A lone phenylalanine stands among the arginines of a helical site on large ribosomal subunit protein uL29 from Candidatus Komeilibacteria. The binder is an antibody Fv, numbered sequentially along each chain. All structures and binding effects here are evaluated by computer, not measured.

Target: MKMREIKELTAKQISEKLSELRAQIRDMRFKIASQQTKNVRELRTVRKNIARMLTVQNTKHEEQEVKK

Starting design: VH: QVQLVQSGAEVKKPGSSVKVSCKASGGTFSNYGVSWVRQAPGQGLEWMGSILVNKGRTNYAQKFQGRVTITADESTSTAYMELSSLRSEDTAVYYCARDTDDFGYHWGQGTLVTVSS VL: DIQMTQSPSSVSASVGDRVTITCRASQGVDKFLNWYQQKPGKAPKLLIYAADKLESGVPSRFSGSGSGTDFTLTISSLQPEDFATYYCQQGYAGTTFGQGTKVEIK

The two are predicted to dock like this:
Amino acid sequence: MKMREIKELTAKQISEKLSELRAQIRDMRFKIASQQTKNVRELRTVRKNIARMLTVQNTKHEEQEVKK
Amino acid sequence: QVQLVQSGAEVKKPGSSVKVSCKASGGTFSNYGVSWVRQAPGQGLEWMGSILVNKGRTNYAQKFQGRVTITADESTSTAYMELSSLRSEDTAVYYCARDTDDFGYHWGQGTLVTVSS
Amino acid sequence: DIQMTQSPSSVSASVGDRVTITCRASQGVDKFLNWYQQKPGKAPKLLIYAADKLESGVPSRFSGSGSGTDFTLTISSLQPEDFATYYCQQGYAGTTFGQGTKVEIK
């Protein structure tokens, strides 16, 4: 998911997507540990998307703090 | 912030079993992994196994496969670790740890299990 | 299993010193590498996650670097409360800890 697309999301939508991405990583780590998958490229992609989501989320929180 | 509160210290005889509990306070285990890590006196940290709570999926370290059972009860926010066929070498502090949203661990206070005749 | 090897096993240092601890993985773990501090009689405490990201509430004198197989924890100016044992941990495939590095007063 690209930064432009993420910036269009609401704070609630970002929070929901973060929960989904984190669940994906947890499941993938269990599968890698048990040798059920070798697809580590997907794991890196999900981590990158989480980092992008957190960057946008922090920006939105800062904007809300200023408006108070 | 979630706090993990473990059951109290235990003294056990060789050949017996121990079950240690870990309760989340101010938070939950739902959608998180819970791991059990032990530390023998003067030694390093040794991972025993983990459970992905909402799926009930477990992974165990090969060393403990067949002796360790990890479970969780979502309704009480409590995870359990049971270790059977205890030996003196199993004397250690047993920690529970919940993963963070950033895939580190937050740790319980530890439970000393002493195995002696 | 992925083996994690820390160096040194111990370091003797004074308040104000720069301390560097290394951790090497037997195979690549990307940035799935965490650092913990443990004081005697206490549970480990998370310092660094994702190789180089500082956990909330951890002083900025702690920093991490690395990716793949080679990782470093640095304490830029050692304080009295930093005398402890430090562990690296990979979370890439299961969980494996380094053997620990004890930082003690000179």
């Amino acid at each position: 998911m690209k930064m432009r697309e993420i910036k269009e999301l609401t704070a609630k939508q970002i929070s929901e997507k973060l929960s989904e991405l984190r669940a994906q990583i947890r499941d993938m780590r269990f599968k890698i540990a048990s040798q059920q998958t070798k697809n580590v490229r997907e794991l890196r992609t999900v981590r990158k998307n989480i980092a992008r989501m957190l960057t946008v989320q922090n920006t939105k929180h800062e904007e809300q703090e200023v408006k108070k | 912030q979630v706090q993990l509160v473990q059951s109290g210290a235990e003294v056990k005889k060789p050949g017996s079993s121990v079950k240690v509990s870990c309760k989340a306070s101010g938070g939950t285990f739902s959608n998180y992994g819970v791991s059990w890590v032990r530390q023998a006196p003067g030694q390093g940290l040794e991972w025993m196994g983990s459970i992905l709570v909402n799926k009930g999926r477990t992974n165990y370290a090969q060393k403990f496969q067949g002796r360790v059972t990890i479970t969780a009860d979502e309704s009480t926010s409590t995870a359990y670790m049971e270790l059977s066929s205890l030996r003196s070498e199993d004397t250690a502090v047993y920690y529970c740890a919940r993963d963070t949203d950033d895939f580190g661990y937050h740790w319980g206070q530890g439970t000393l299990v002493t195995v002696s005749s | 299993d992925i083996q994690m090897t820390q160096s040194p096993s111990s370091v003797s240092a004074s308040v104000g010193d720069r301390v560097t601890i290394t951790c090497r993985a037997s195979q690549g773990v990307d940035k799935f590498l965490n650092w913990y501090q443990q004081k005697p009689g206490k549970a480990p405490k998370l310092l660094i996650y994702a190789a180089d990201k500082l956990e909330s509430g951890v002083p900025s004198r702690f920093s991490g670097s690395g990716s793949g197989t080679d990782f470093t924890l640095t304490i830029s100016s050692l304080q009295p409360e930093d005398f402890a044992t430090y562990y690296c941990q990979q979370g890439y495939a299961g969980t494996t800890f380094g053997q620990g590095t004890k930082v003690e007063i000179k």

At the outset, heavy S50, L52, R57 and N59 gather around that phenylalanine, target F30. Heavy CDR3 meets target R22, I25 and R26, while the light chain reaches target R29, I32, V40, L43, R44 and R47. Each mutant is compared with the incumbent, the best design up to that point.

Heavy G33D+D101S+D102L underperforms the starting design in silico. Heavy D101 forms salt bridges with target R22 and R26, while heavy G33 and D102 only graze the site. The mutant has no reliable pose. Removing acids from a loop that faces arginines is a plausible cause, but the replacements cannot be judged separately.

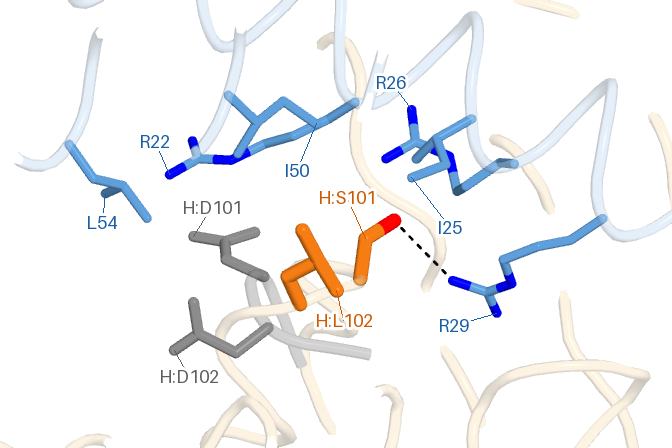
Heavy D101S and D102L are shown near target R22, I25, R26 and R29, with old side chains gray, new ones orange and target residues blue. Each close-up shows one of several predicted models, with close polar atoms joined by dashes; only those that persist from model to model count as bonds in the text.

With heavy R57I+D99L+T100Y, predicted binding is weaker. In the incumbent, heavy R57 pairs with target D27 and lies against F30, while heavy D99 and the backbone of T100 hold target R26. No dependable pose emerges, perhaps because hydrophobic side chains cannot replace the salt bridges.

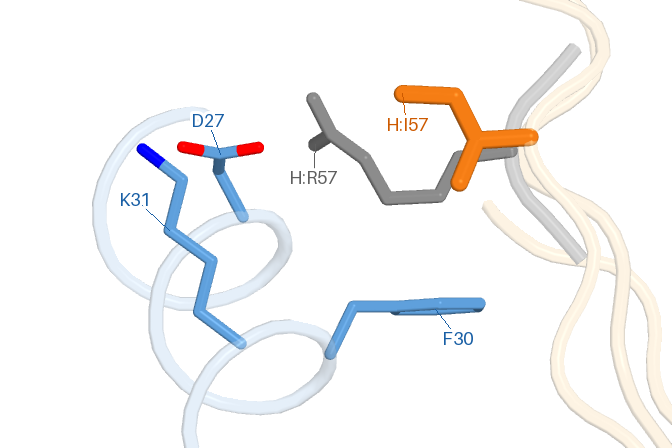
Heavy R57I is laid onto the earlier pose beside target D27, F30 and K31.

Heavy S50F with light G91P+G94L is predicted to diminish binding. Heavy S50 touches target F30, the backbone of light G91 hydrogen-bonds to target R29, and light G94 skims target R29 and A33. The mutant's placement is uncertain. Added bulk or a proline-stiffened loop could each be responsible.

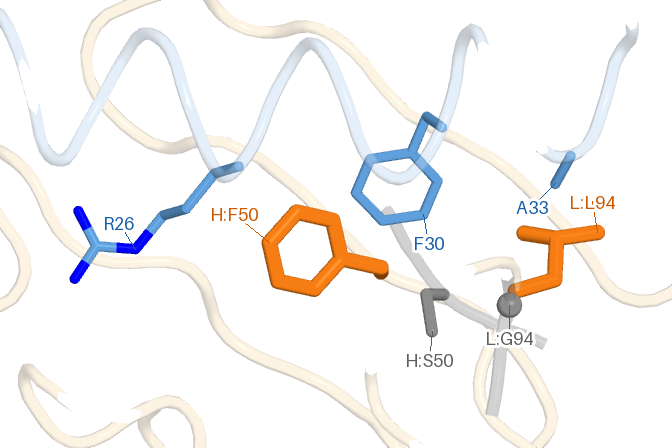
Heavy S50F and light G94L appear with target R26, F30 and A33.

Light Y92L makes the modelled interaction stronger and becomes the incumbent. In light CDR3, the tyrosine rests on target V40 and L43, whereas the leucine keeps only V40. Fewer contacts do not explain a gain, though a compact aliphatic side chain may fit this hydrophobic patch more comfortably.

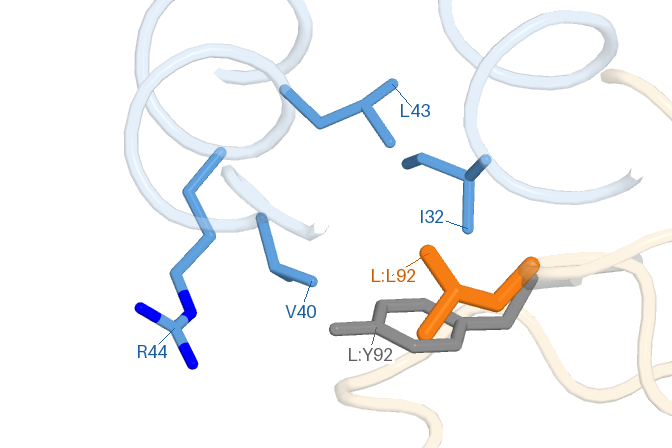
Light Y92L is shown with target I32, V40, L43 and R44.

At the same position, light L92W underperforms in silico. Tryptophan reaches both target V40 and L43, and heavy L52 picks up contact with target D27. Leucine thus beats both aromatics, suggesting that fit matters more here than surface covered, and it stays.

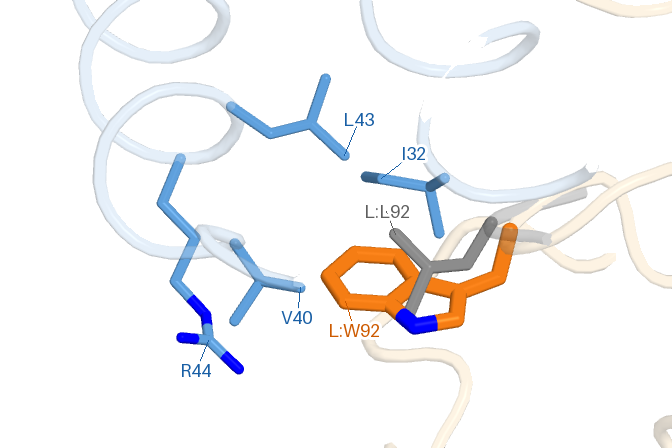
Light L92W is shown with target I32, V40, L43 and R44.

Predicted binding is much weaker with heavy T100L. The incumbent's threonine, in heavy CDR3, makes only marginal contact with target R26, yet the mutant has no reliable pose. Threonine may support the loop's shape in a way that the larger leucine cannot.

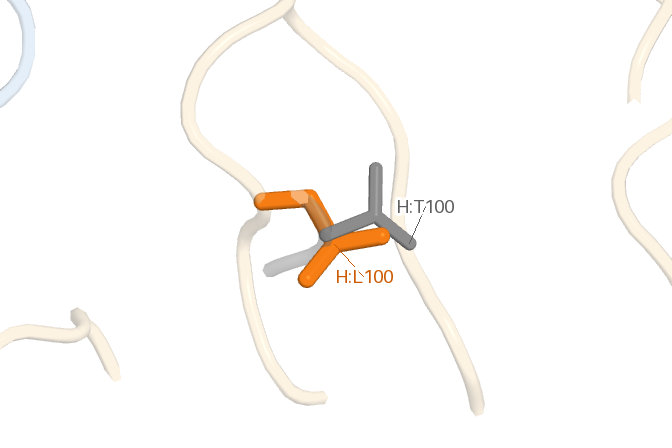
Heavy T100L is shown with no target residue close enough to draw.

The modelled interaction gets weaker with heavy Y32E. This CDR1 tyrosine lies against target R26, and with glutamate the complex cannot be placed with confidence. An acid might seem a natural partner for arginine, but the ring probably supplies packing that charge cannot replace.

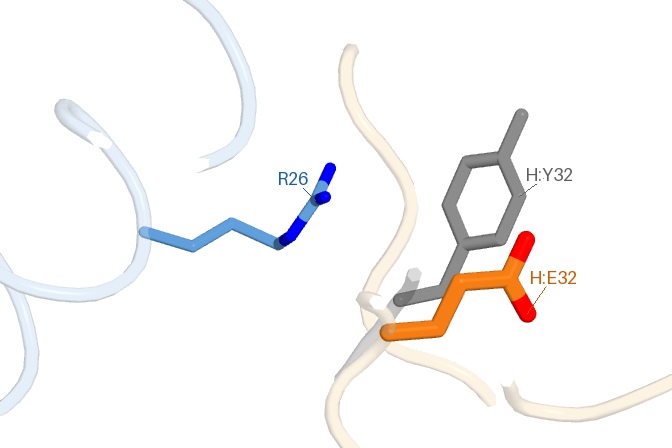
Heavy Y32E appears beside target R26.

Heavy D99E is predicted to boost binding and is carried forward. Aspartate forms a salt bridge with target R26, and glutamate keeps it while also reaching target R29. The extra methylene seems to put the charge within range of both arginines. Elsewhere, light L92 now contacts target L43.

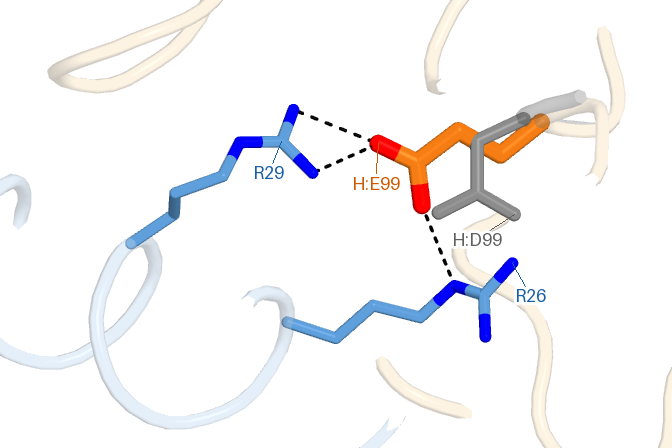
Heavy D99E appears with target R26 and R29.

For light A93W, predicted binding is weaker. Alanine in light CDR3 just brushes target I32 and A33, while tryptophan presses against I32 and V40. The added contact does not account for the loss, although so large a ring could disturb the loop's seating.

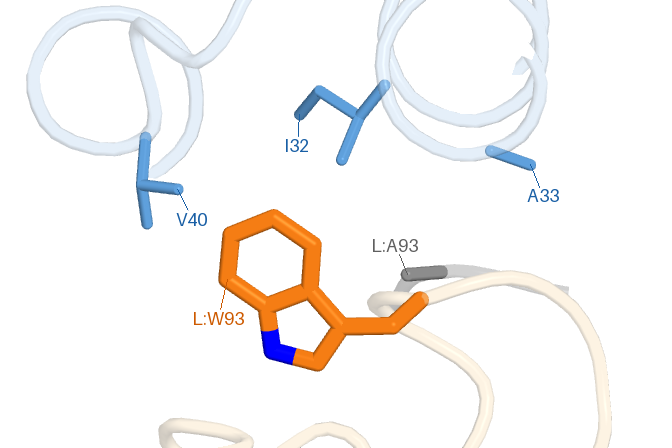
Light A93W is shown with target I32, A33 and V40.

Light T95L outperforms the incumbent in silico and takes its place. Neither side chain at this CDR3 position makes lasting contact with the target, but heavy F103 gains contact with target I50. The benefit is presumably indirect, perhaps through packing between the antibody's loops.

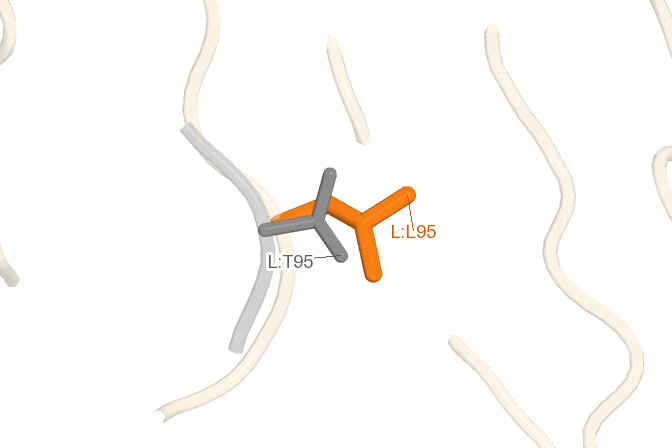
Light T95L is shown with no target residue within drawing range.

Heavy N31E leaves predicted binding essentially unchanged and is not kept. This CDR1 position hydrogen-bonds to target R26 through its backbone, which either residue can do. The new acid gains no salt bridge, and heavy R57 now sits near the like-charged target K31.

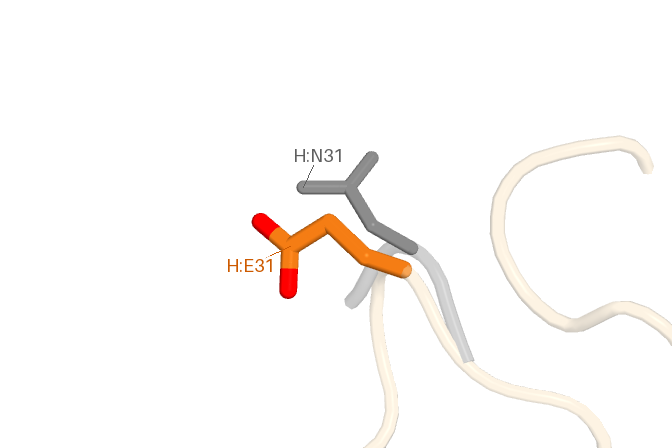
Heavy N31E is shown with no target residue nearby to draw.

With heavy R57K and light D30E+L33F, the modelled interaction gets stronger, and all three enter the incumbent. Heavy K57 preserves the arginine's salt bridge to target D27 and its contact with F30. Light D30 pairs with target R44 and R47, whereas E30 pairs only with R44 but also lies against it and target V40. Light position 33 has no steady target contact before or after. Heavy D102 loses a salt bridge to target R22, and heavy F103 leaves target I50. Glutamate's added packing may help, but the gain belongs to the set.

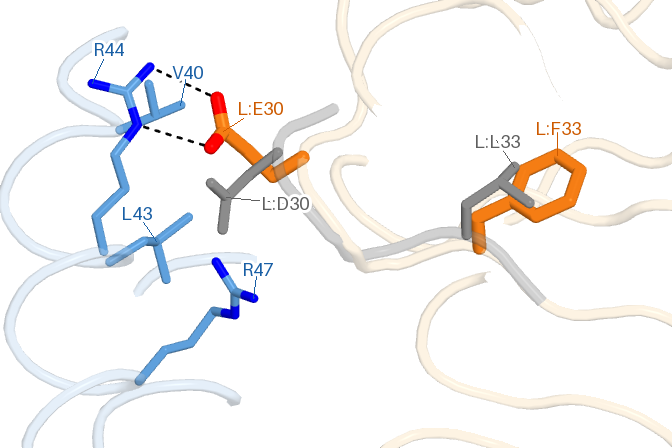
Light D30E and L33F appear with target V40, L43, R44 and R47.

Heavy T100Y is predicted to diminish binding sharply. The backbone hydrogen bond to target R26 gives way to a glancing contact, and heavy F103 loses its packing against target R22, R26 and R29. Heavy D102 regains its salt bridge to target R22, evidently too little to compensate. As with leucine, a larger side chain here seems to unsettle heavy CDR3.

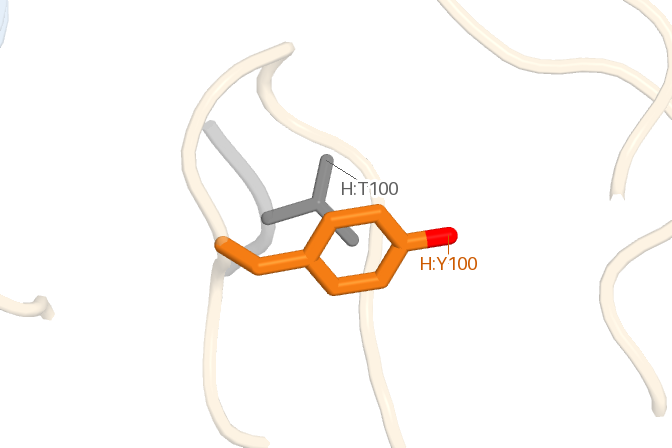
Heavy T100Y is shown without target residues, none being close enough.

Heavy I51V performs about like the incumbent in silico, so isoleucine stays. Both residues at this CDR2 position scarcely reach target F30, which may be why shortening the side chain matters so little.

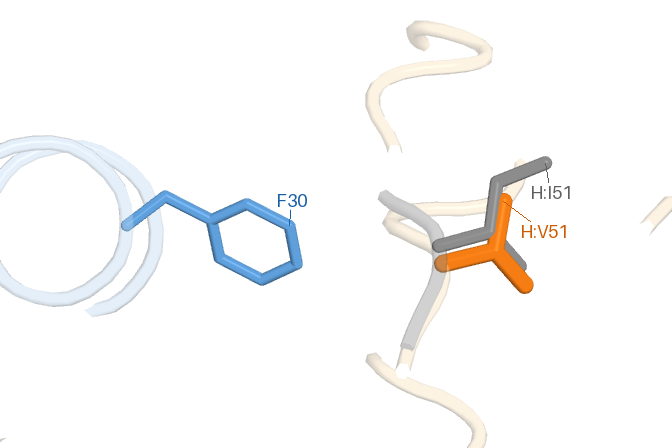
Heavy I51V appears beside target F30.

The modelled interaction gets far weaker with heavy E99Y. Glutamate bridges target R26 and R29, and the tyrosine mutant has no dependable pose. This lone replacement points to a need for negative charge here, in keeping with the earlier mutant that included heavy D99L, though bulk may also count.

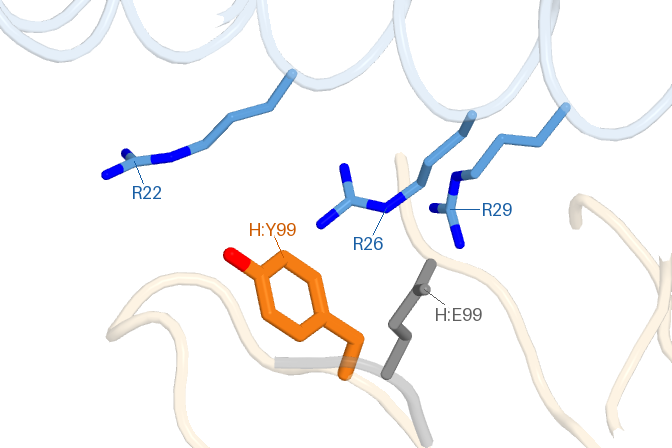
Heavy E99Y is laid onto the earlier pose with target R22, R26 and R29.

Heavy L52N+D102K with light L92V underperforms by a wide margin in silico. In the incumbent, heavy L52 rests on target R26 and F30, heavy D102 grazes target R22, and light L92 lightly touches target R29, I32, V40 and L43. The mutant cannot be placed reliably. Lost hydrophobic packing and a lysine near arginines are both plausible causes, and neither is isolated.

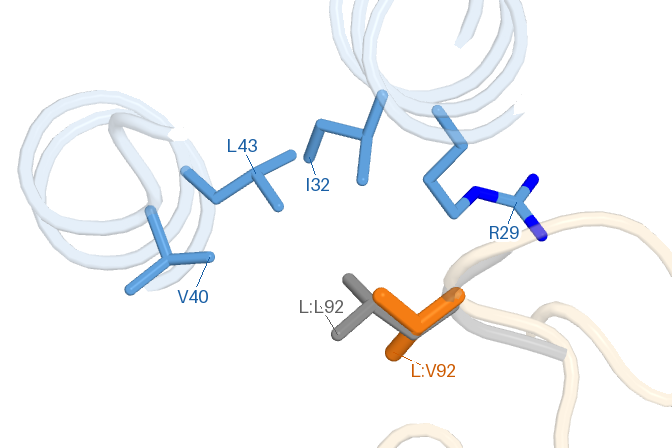
Light L92V is laid onto the earlier pose with target R29, I32, V40 and L43.

The best design overall carries heavy R57K+D99E and light D30E+L33F+Y92L+T95L. Its predicted binding is much stronger than that of the start, and its modelled interface is moderately confident.

Final design: VH: QVQLVQSGAEVKKPGSSVKVSCKASGGTFSNYGVSWVRQAPGQGLEWMGSILVNKGKTNYAQKFQGRVTITADESTSTAYMELSSLRSEDTAVYYCARETDDFGYHWGQGTLVTVSS VL: DIQMTQSPSSVSASVGDRVTITCRASQGVEKFFNWYQQKPGKAPKLLIYAADKLESGVPSRFSGSGSGTDFTLTISSLQPEDFATYYCQQGLAGLTFGQGTKVEIK

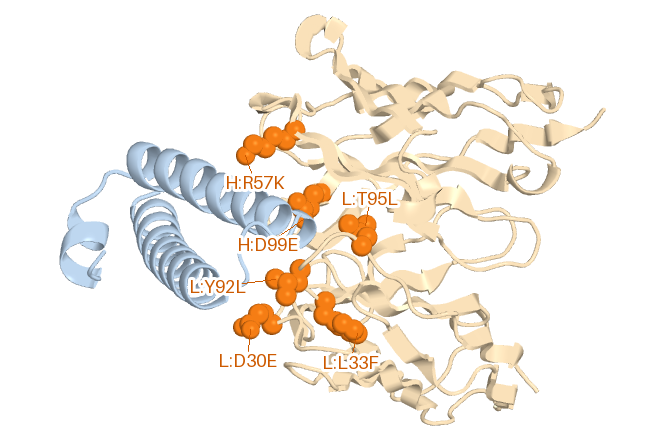
The whole final complex shows the target in pale blue, the binder in pale orange and the side chains that differ from the start as orange spheres.

The predictions favor a binder that meets this target's arginines with both well-placed acids and packing. Glutamate at heavy 99 spans target R26 and R29, heavy D101 pairs with target R22, and light E30 with target R44. Aromatics lie along the arginines: heavy Y32 on target R26, heavy F103 on target R22, R26 and R29, and light F32 on target R29 and R47. Backbone hydrogen bonds come from heavy 31 and 100 to target R26, and from light G91 to target R29. Target F30 sits against heavy S50, L52, K57 and N59, with heavy K55 and K57 supplying positive charge for target D27.

Near target I32, V40 and L43, the predictions prefer modest hydrophobic side chains, leucine at light 92 and alanine at light 93, with leucine also favored away from the target at light 95. They disfavor aromatics at light 92, tryptophan at light 93, enlarging heavy T100, trading the ring of heavy Y32 for an acid, and giving up the acid at heavy 99.